A nanobody against Immunity protein 10

A phenylalanine on a helix is the most distinctive residue at this site on Immunity protein 10, from Flavobacteriales. It shares a hydrophobic patch with an isoleucine, a valine and a methionine, and the rest of the site is made of tyrosine-bearing strands and loops rich in charged residues. The structures and binding outcomes described here are computational predictions, and none has been measured.

The target sequence is: MDFIAKEISISDEGFGITISICQKEDKYNPNIDLSFEEIVNSMGKYILLQKTYAEDEFETDYYYFESHDKDNCGELDDYEIVLSHSEFIIKAPNFKYKIGIDSDSILFDELKQALQYFTKDKGKLIVL

The starting nanobody is: QVQLQESGGGLVQAGGSLRLSCAASGSNLALSEFGWYRQAPGKQRELLASIFFRGFTKYADSVKDRFTISRDNAKNTVYLQINSLKPEDTAVYYCNSLDMSGDSGDEEYWGQGTQVTVSS

Numbering runs sequentially along each chain, without an antibody scheme. At the start, the binder's CDR2 lays Phe53, Arg54 and Phe56 across target Tyr28, Val40, Met43 and Tyr46. Leu31 in CDR1 meets target Lys70, and Met100 in CDR3 meets the helical Phe36. The framework also takes part, with binder residues 71 to 75 running along the target's Gln50, Thr52 and Glu55. Each variant is made from the best design so far, the parent, and compared with it.

The first variant, A30G/L31Y/K58G/L98D, leaves predicted binding essentially unchanged. In CDR1, Tyr31 keeps the leucine's contact with target Lys70, hydrogen-bonds to its backbone and reaches Phe36 and Cys73. In CDR2, removing the Lys58 side chain gives up packing against target Tyr28. Gly30 is marginal to the interface and Asp98 makes no lasting contact. Gains and losses may cancel, and the parent stays.

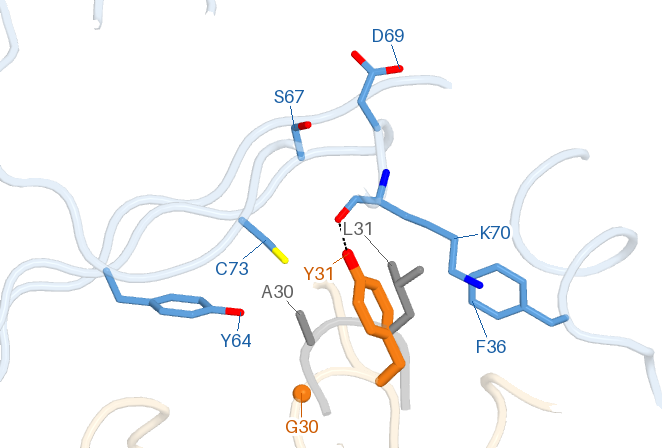
L31Y and A30G near target Phe36, Lys70 and Cys73, with old side chains gray, new ones orange and target residues blue. Dashes in these pictures mark polar contacts in a single prediction; a bond that most other predictions lack is treated as absent in the text.

With F52W, predicted binding is about the same. The CDR2 phenylalanine only grazes target Met43, whereas the larger indole rests against both Ile39 and Met43 on the helix. The extra hydrophobic contact brings no evident benefit, so Phe52 remains.

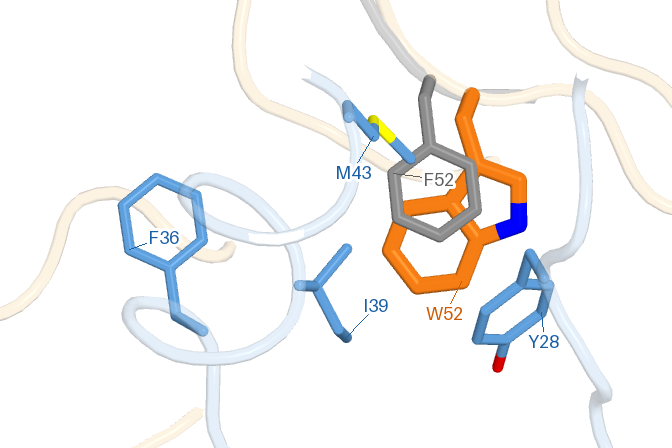
F52W beside target Ile39 and Met43.

F52I/F53V/F56H/M100I is a poorer predicted binder and is dropped. In the parent, Phe53 covers target Val40 and Tyr46, Phe56 lies against Asp26, Tyr28 and Met43, and Met100 meets Phe36. The variant cannot be placed reliably on the target, so there are no new contacts to interpret and no single substitution to blame.

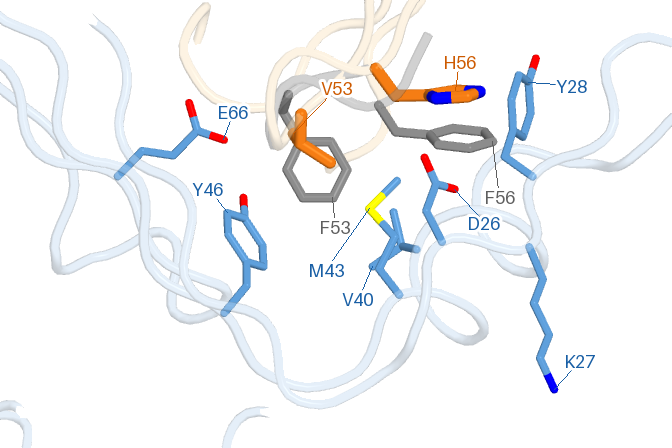
F53V and F56H with target Tyr28, Val40, Met43 and Tyr46.

F53N/F56Q reduces predicted binding, and again the model finds no convincing arrangement of the complex. Two CDR2 rings that lay over largely nonpolar target surface become amides. Such groups may be poorly suited to the neighborhood of target Met43, although that is a guess without a dependable structure. The parent is kept.

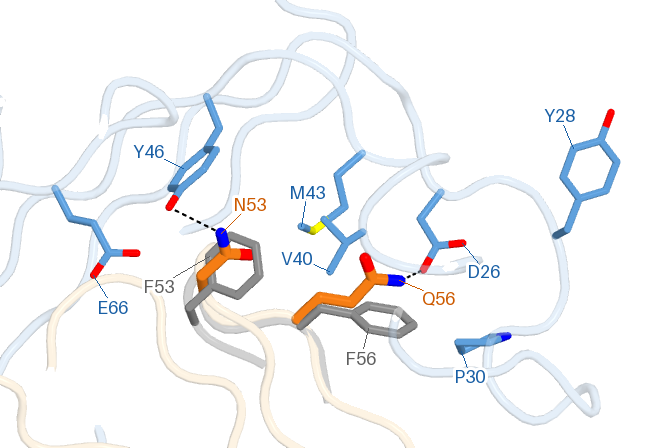
F53N and F56Q with target Asp26, Tyr28, Met43 and Tyr46.

For R54Y/F56M/K58R/S101T, predicted binding hardly moves. Tyr54 lies against target Met43 and Tyr46 as the arginine did, but loses its hydrogen bonds to the backbone of Met43 and Gly44. Met56 holds none of the phenylalanine's contacts, Arg58 keeps the contact with target Tyr28, and Thr101 in CDR3 reaches Phe36. Apparently the original contacts at binder positions 54 and 56 are dispensable or can be compensated. The set is not adopted.

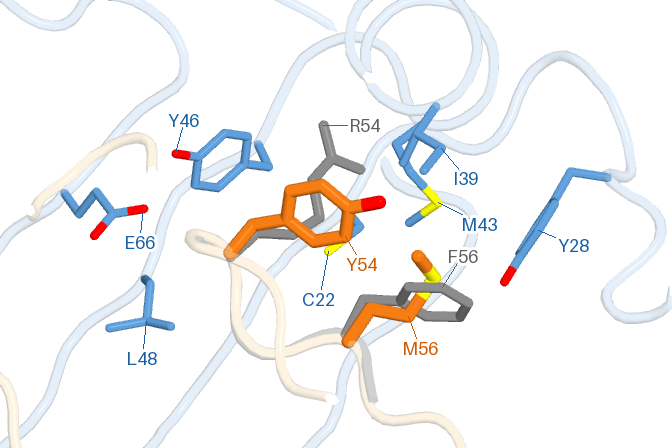
R54Y and F56M near target Tyr28, Met43 and Tyr46.

F56R on its own leaves predicted binding unchanged. The arginine stays against target Asp26 and Tyr28, forming a salt bridge with the former and a hydrogen bond to the backbone of the latter, but it lets go of Met43. Polar gains seem to balance a hydrophobic loss, and Phe56 stays.

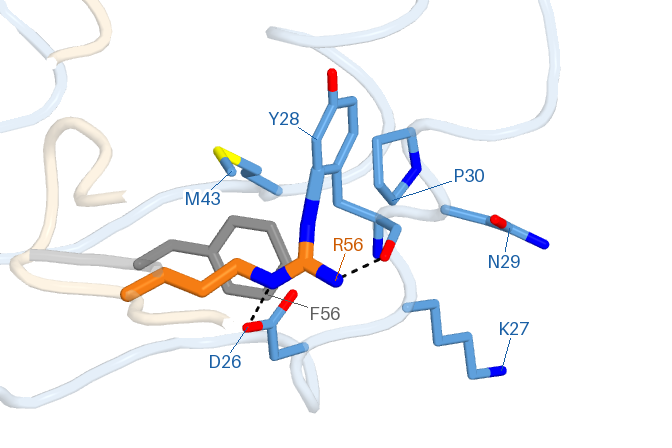
F56R beside target Asp26, Tyr28 and Met43.

F53A/R54A improves predicted binding. Both alanines still touch target Tyr46, though position 53 loses Val40 and the arginine's hydrogen bonds disappear. In their place, the main chain of binder Ala54 hydrogen-bonds to Ser20 and Glu66 on the target's strands. Shedding bulk plausibly lets the CDR2 tip settle closer to the sheet. Since small polar or branched residues at 53 fared badly in other combinations, the result may depend on this particular pair, which becomes the new parent.

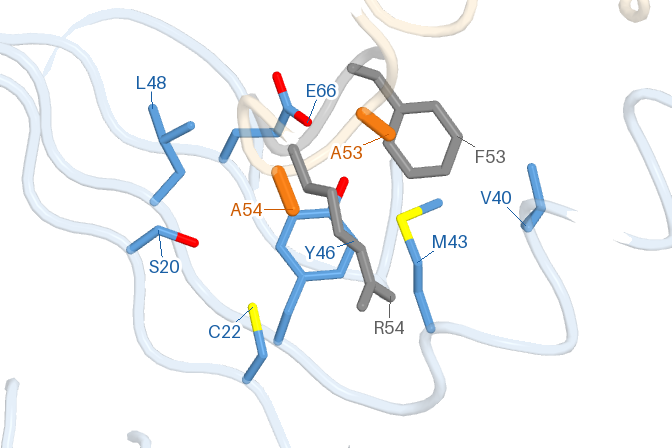
R54A and F53A near target Ser20, Tyr46 and Glu66.

Adding K58R gives a better predicted binder. Like the lysine, Arg58 lies against target Tyr28, but it also forms a salt bridge with Asp26, probably helped by the reach and breadth of the guanidinium group. The same substitution made no such bridge in the earlier, neutral combination, so its surroundings seem to matter. It is carried forward.

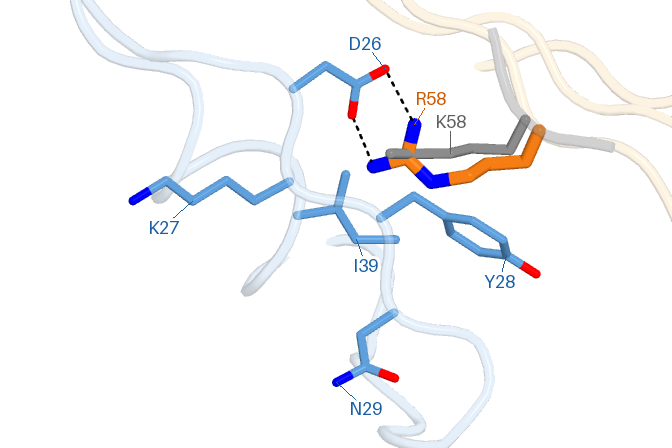
K58R beside target Asp26 and Tyr28.

With A30R, predicted binding is reduced. The CDR1 alanine only skims target Tyr64 and Glu66, while the arginine hydrogen-bonds to Tyr46 and the Ser67 backbone and lies along Glu66, Lys70 and Cys73. Meanwhile binder Leu31 loses target Lys70, Glu33 loses Phe36, and Asp72 loses its packing against Thr52. The long side chain appears to make its contacts at the expense of others, and it is discarded.

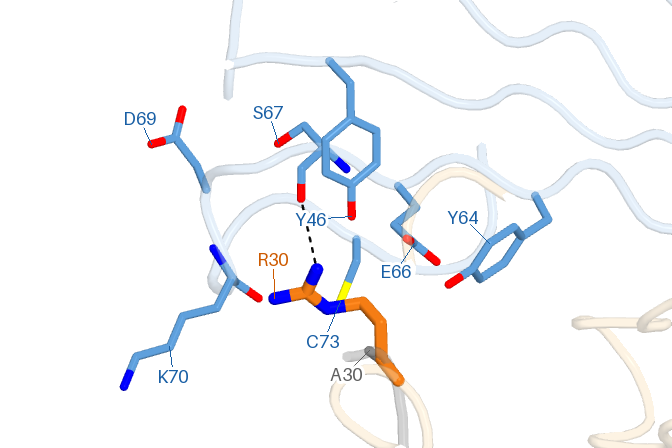
A30R among target Tyr46, Glu66, Ser67 and Lys70.

G55K also lowers predicted binding. The CDR2 glycine sits lightly by target Leu48, and the lysine presses against both Leu48 and Ser20. The nanobody shifts on the target, and neighboring Ala54 loses its backbone hydrogen bond to Ser20 and its contact with Tyr46. There seems to be too little room for a long side chain here, so Gly55 is retained.

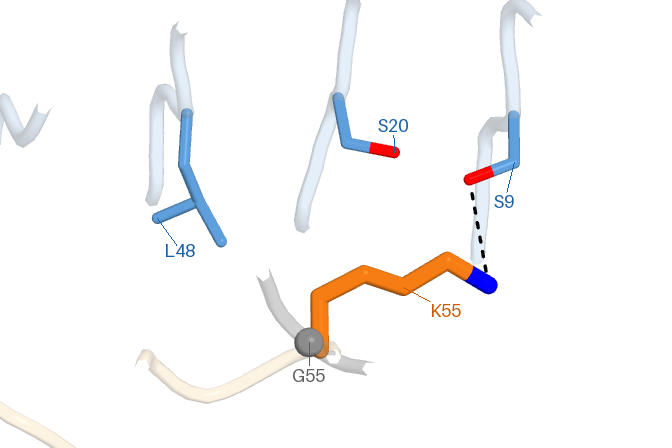
G55K against target Ser20 and Leu48.

The F52S/F56W variant is neither a better nor a poorer predicted binder. Ser52 gives up the packing that Phe52 now makes with target Ile39 and Met43. Trp56 keeps the phenylalanine's current partners, target Cys22, Asp26 and Met43, and spreads onto Lys24, Glu25 and Ser42. Moving aromatic bulk from one CDR2 position to another may be an even trade, and the parent stands.

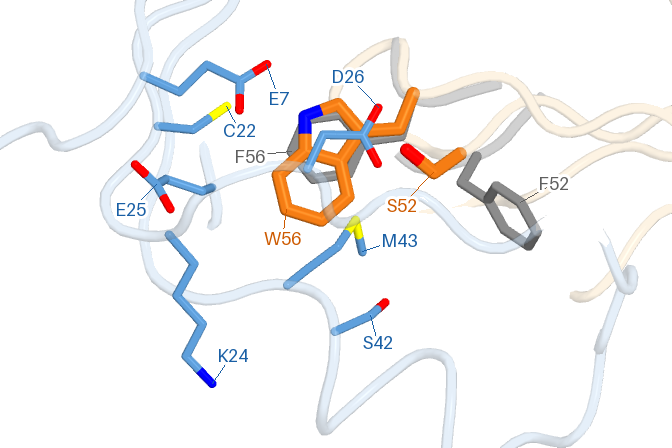
F56W and F52S near target Cys22, Lys24, Asp26 and Met43.

F56R, made in the present parent, improves predicted binding. The arginine keeps contact with target Cys22 and Asp26, forms a salt bridge with Glu7 and hydrogen-bonds to the backbone of Lys24 and Ser42. When this substitution was neutral, it paired with Asp26 instead. The likely difference is that CDR2, now carrying Ala53, Ala54 and Arg58, presents it to a second carboxylate while Arg58 serves Asp26. Arg56 joins the parent.

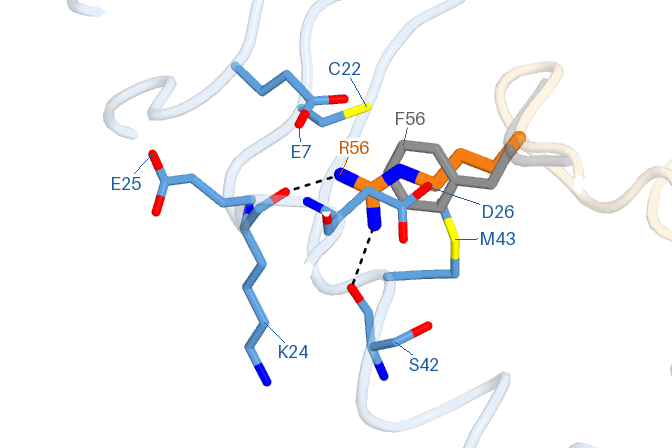
F56R among target Glu7, Cys22, Lys24, Asp26 and Ser42.

E33D/A54H/R56F/R58Y is a far poorer predicted binder. Phe56 and Tyr58 still touch the target but cannot form the salt bridges to Glu7 and Asp26. His54 reaches target Met43 as well as Tyr46, while its neighbor Ala53 loses Tyr46, and Asp33 in CDR1 makes no stable contact. Removing both positive charges from an acidic patch is the likeliest cause, though the substitutions are not separated. None is kept.

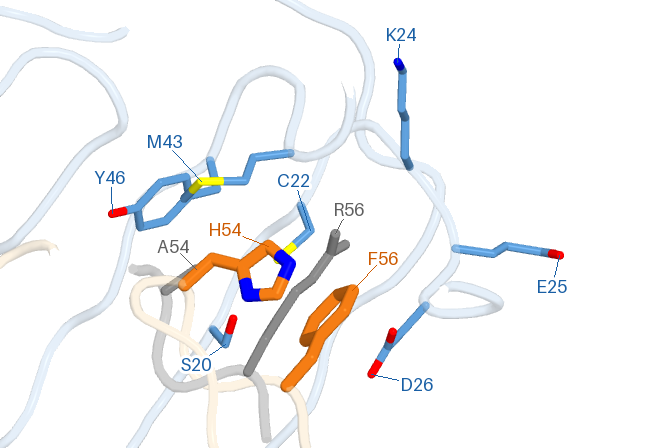
R56F and A54H near target Ser20, Cys22, Asp26 and Tyr46.

Predicted binding falls with L31Q/F52L/R56G/Y59H. Gln31 gains hydrogen bonds along target residues Glu66 to His68, but CDR2 retreats: Leu52 no longer reaches Ile39, Gly56 forfeits the Glu7 salt bridge and the backbone hydrogen bonds, and His59 loses a faint contact with Ile32. The CDR2 losses probably outweigh the CDR1 gain, and the parent is unchanged.

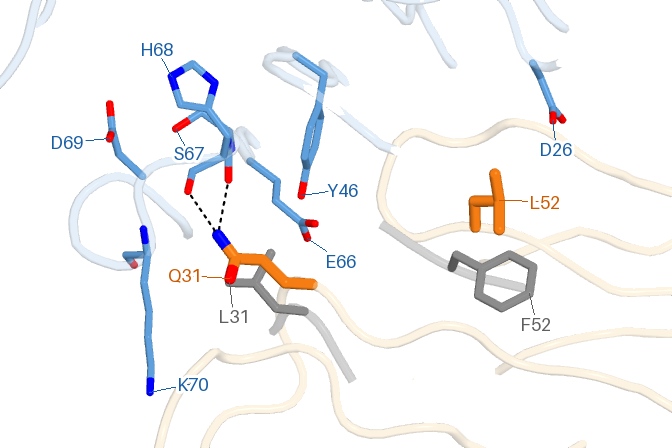
L31Q and F52L with target Asp26, Glu66, Ser67 and His68.

A30S/L31H/F52Y/D106I improves predicted binding. Ser30 firms up a marginal contact with target Cys73. His31 stays against Lys70, as the leucine did, and adds hydrogen bonds to Tyr46 and the Ser67 backbone. Tyr52 keeps a ring on target Ile39, and in CDR3, Ile106 replaces a carboxylate beside Phe36 with a hydrophobic group that should suit it better. No substitution can be credited alone, and all four go into the new parent.

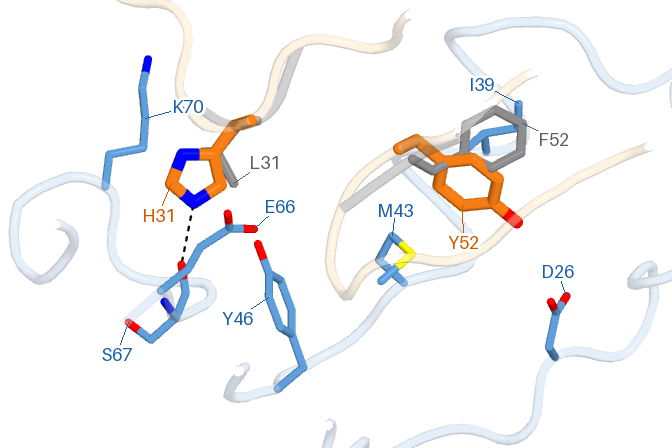
L31H and F52Y with target Ile39, Tyr46, Ser67 and Lys70.

S30G/H31Y/Y52K/R58L reduces predicted binding. Gly30 loses target Cys73, and Tyr31 hydrogen-bonds to more of the target's loop backbone but no longer to Tyr46. Lys52 leaves Ile39 and takes over the Asp26 salt bridge, while Leu58 keeps only Tyr28 of the arginine's partners, which by now include Asn31 and Ile32. Binder Glu33 and Leu98 also lose Phe36. A relocated salt bridge does not seem to repay the lost packing, so the parent remains.

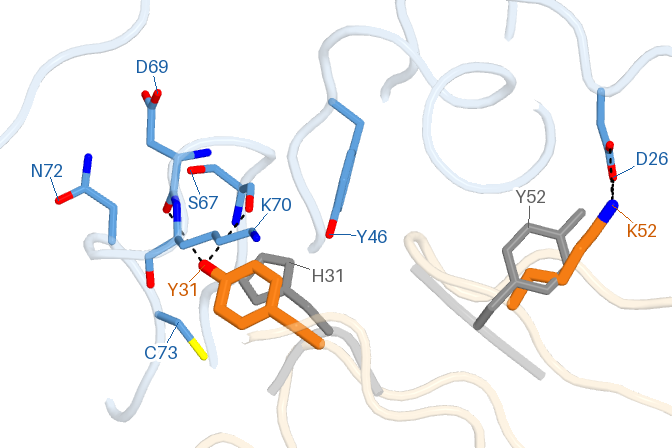
H31Y and Y52K with target Asp26, Tyr46, Ser67 and Lys70.

L98I makes no appreciable difference to predicted binding. The CDR3 leucine touches target Phe36, the isoleucine does not, and binder Met100 slips off Val40. The contacts do not explain why this costs so little, unless both are peripheral. Leu98 is kept.

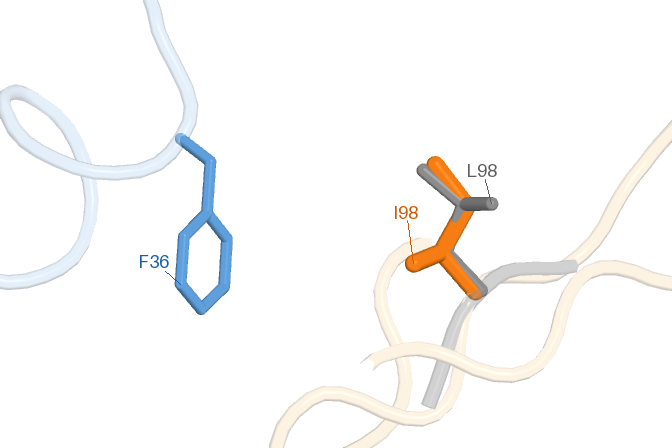
L98I beside target Phe36.

With S101D, predicted binding is again about the same. Neither serine nor aspartate at this CDR3 position has a persistent partner on the target, so the added charge presumably faces solvent. Ser101 stays.

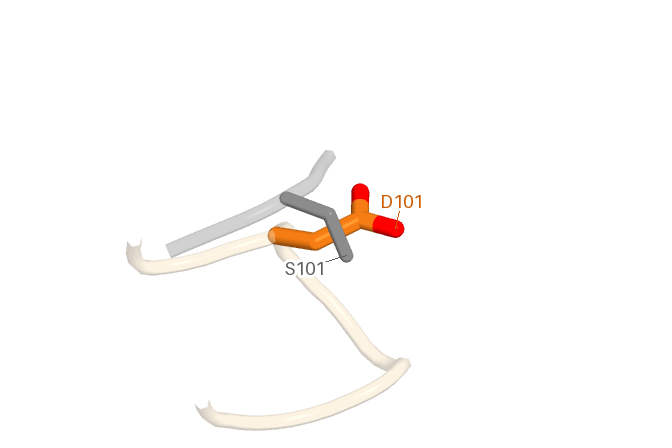
S101D, with no target residue near enough to be drawn.

The best design overall carries A30S/L31H/F52Y/F53A/R54A/F56R/K58R/D106I. It is a far better predicted binder than the start, and its interface is modelled with confidence.

Its sequence is: QVQLQESGGGLVQAGGSLRLSCAASGSNLSHSEFGWYRQAPGKQRELLASIYAAGRTRYADSVKDRFTISRDNAKNTVYLQINSLKPEDTAVYYCNSLDMSGDSGIEEYWGQGTQVTVSS

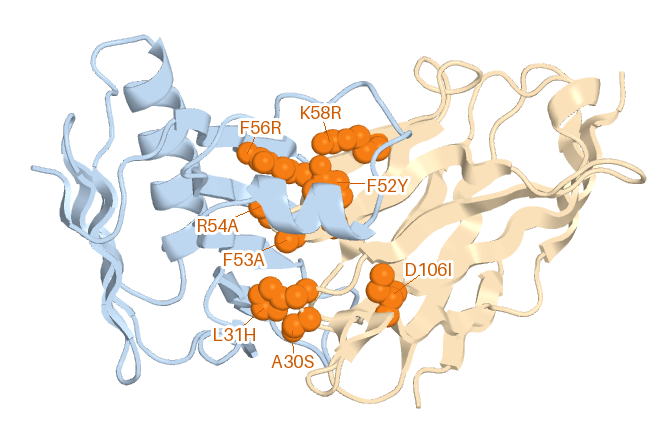
The final complex, with the target pale blue, the binder pale orange and side chains that differ from the start as orange spheres.

The predictions favor a compact CDR2 tip followed by positive charge. Alanines at binder positions 53 and 54 and glycine at 55 sit close to the target's sheet around Tyr46. With that tip in place, arginines at 56 and 58, each supported by a single substitution, pair with target Glu7 and Asp26. On weaker evidence from combined changes, the predictions favor a small residue at binder position 30, histidine at 31 to hydrogen-bond with target Tyr46 and Ser67, an aromatic at 52 against Ile39, and hydrophobic side chains at 100 and 106 around Phe36. Binder positions 98 and 101 tolerate the changes tried. Framework residues 71 to 75 and Tyr79 hold target Phe15, Gln50, Thr52 and Glu55 in both the starting and final models, but were never varied.

The changes to avoid, by these predictions, are long charged side chains at binder positions 30 and 55, paired amides at 53 and 56, and removal of the two arginines once they are seated. Additional contacts are a poor guide on this target, since a side chain that touches more can displace its neighbors.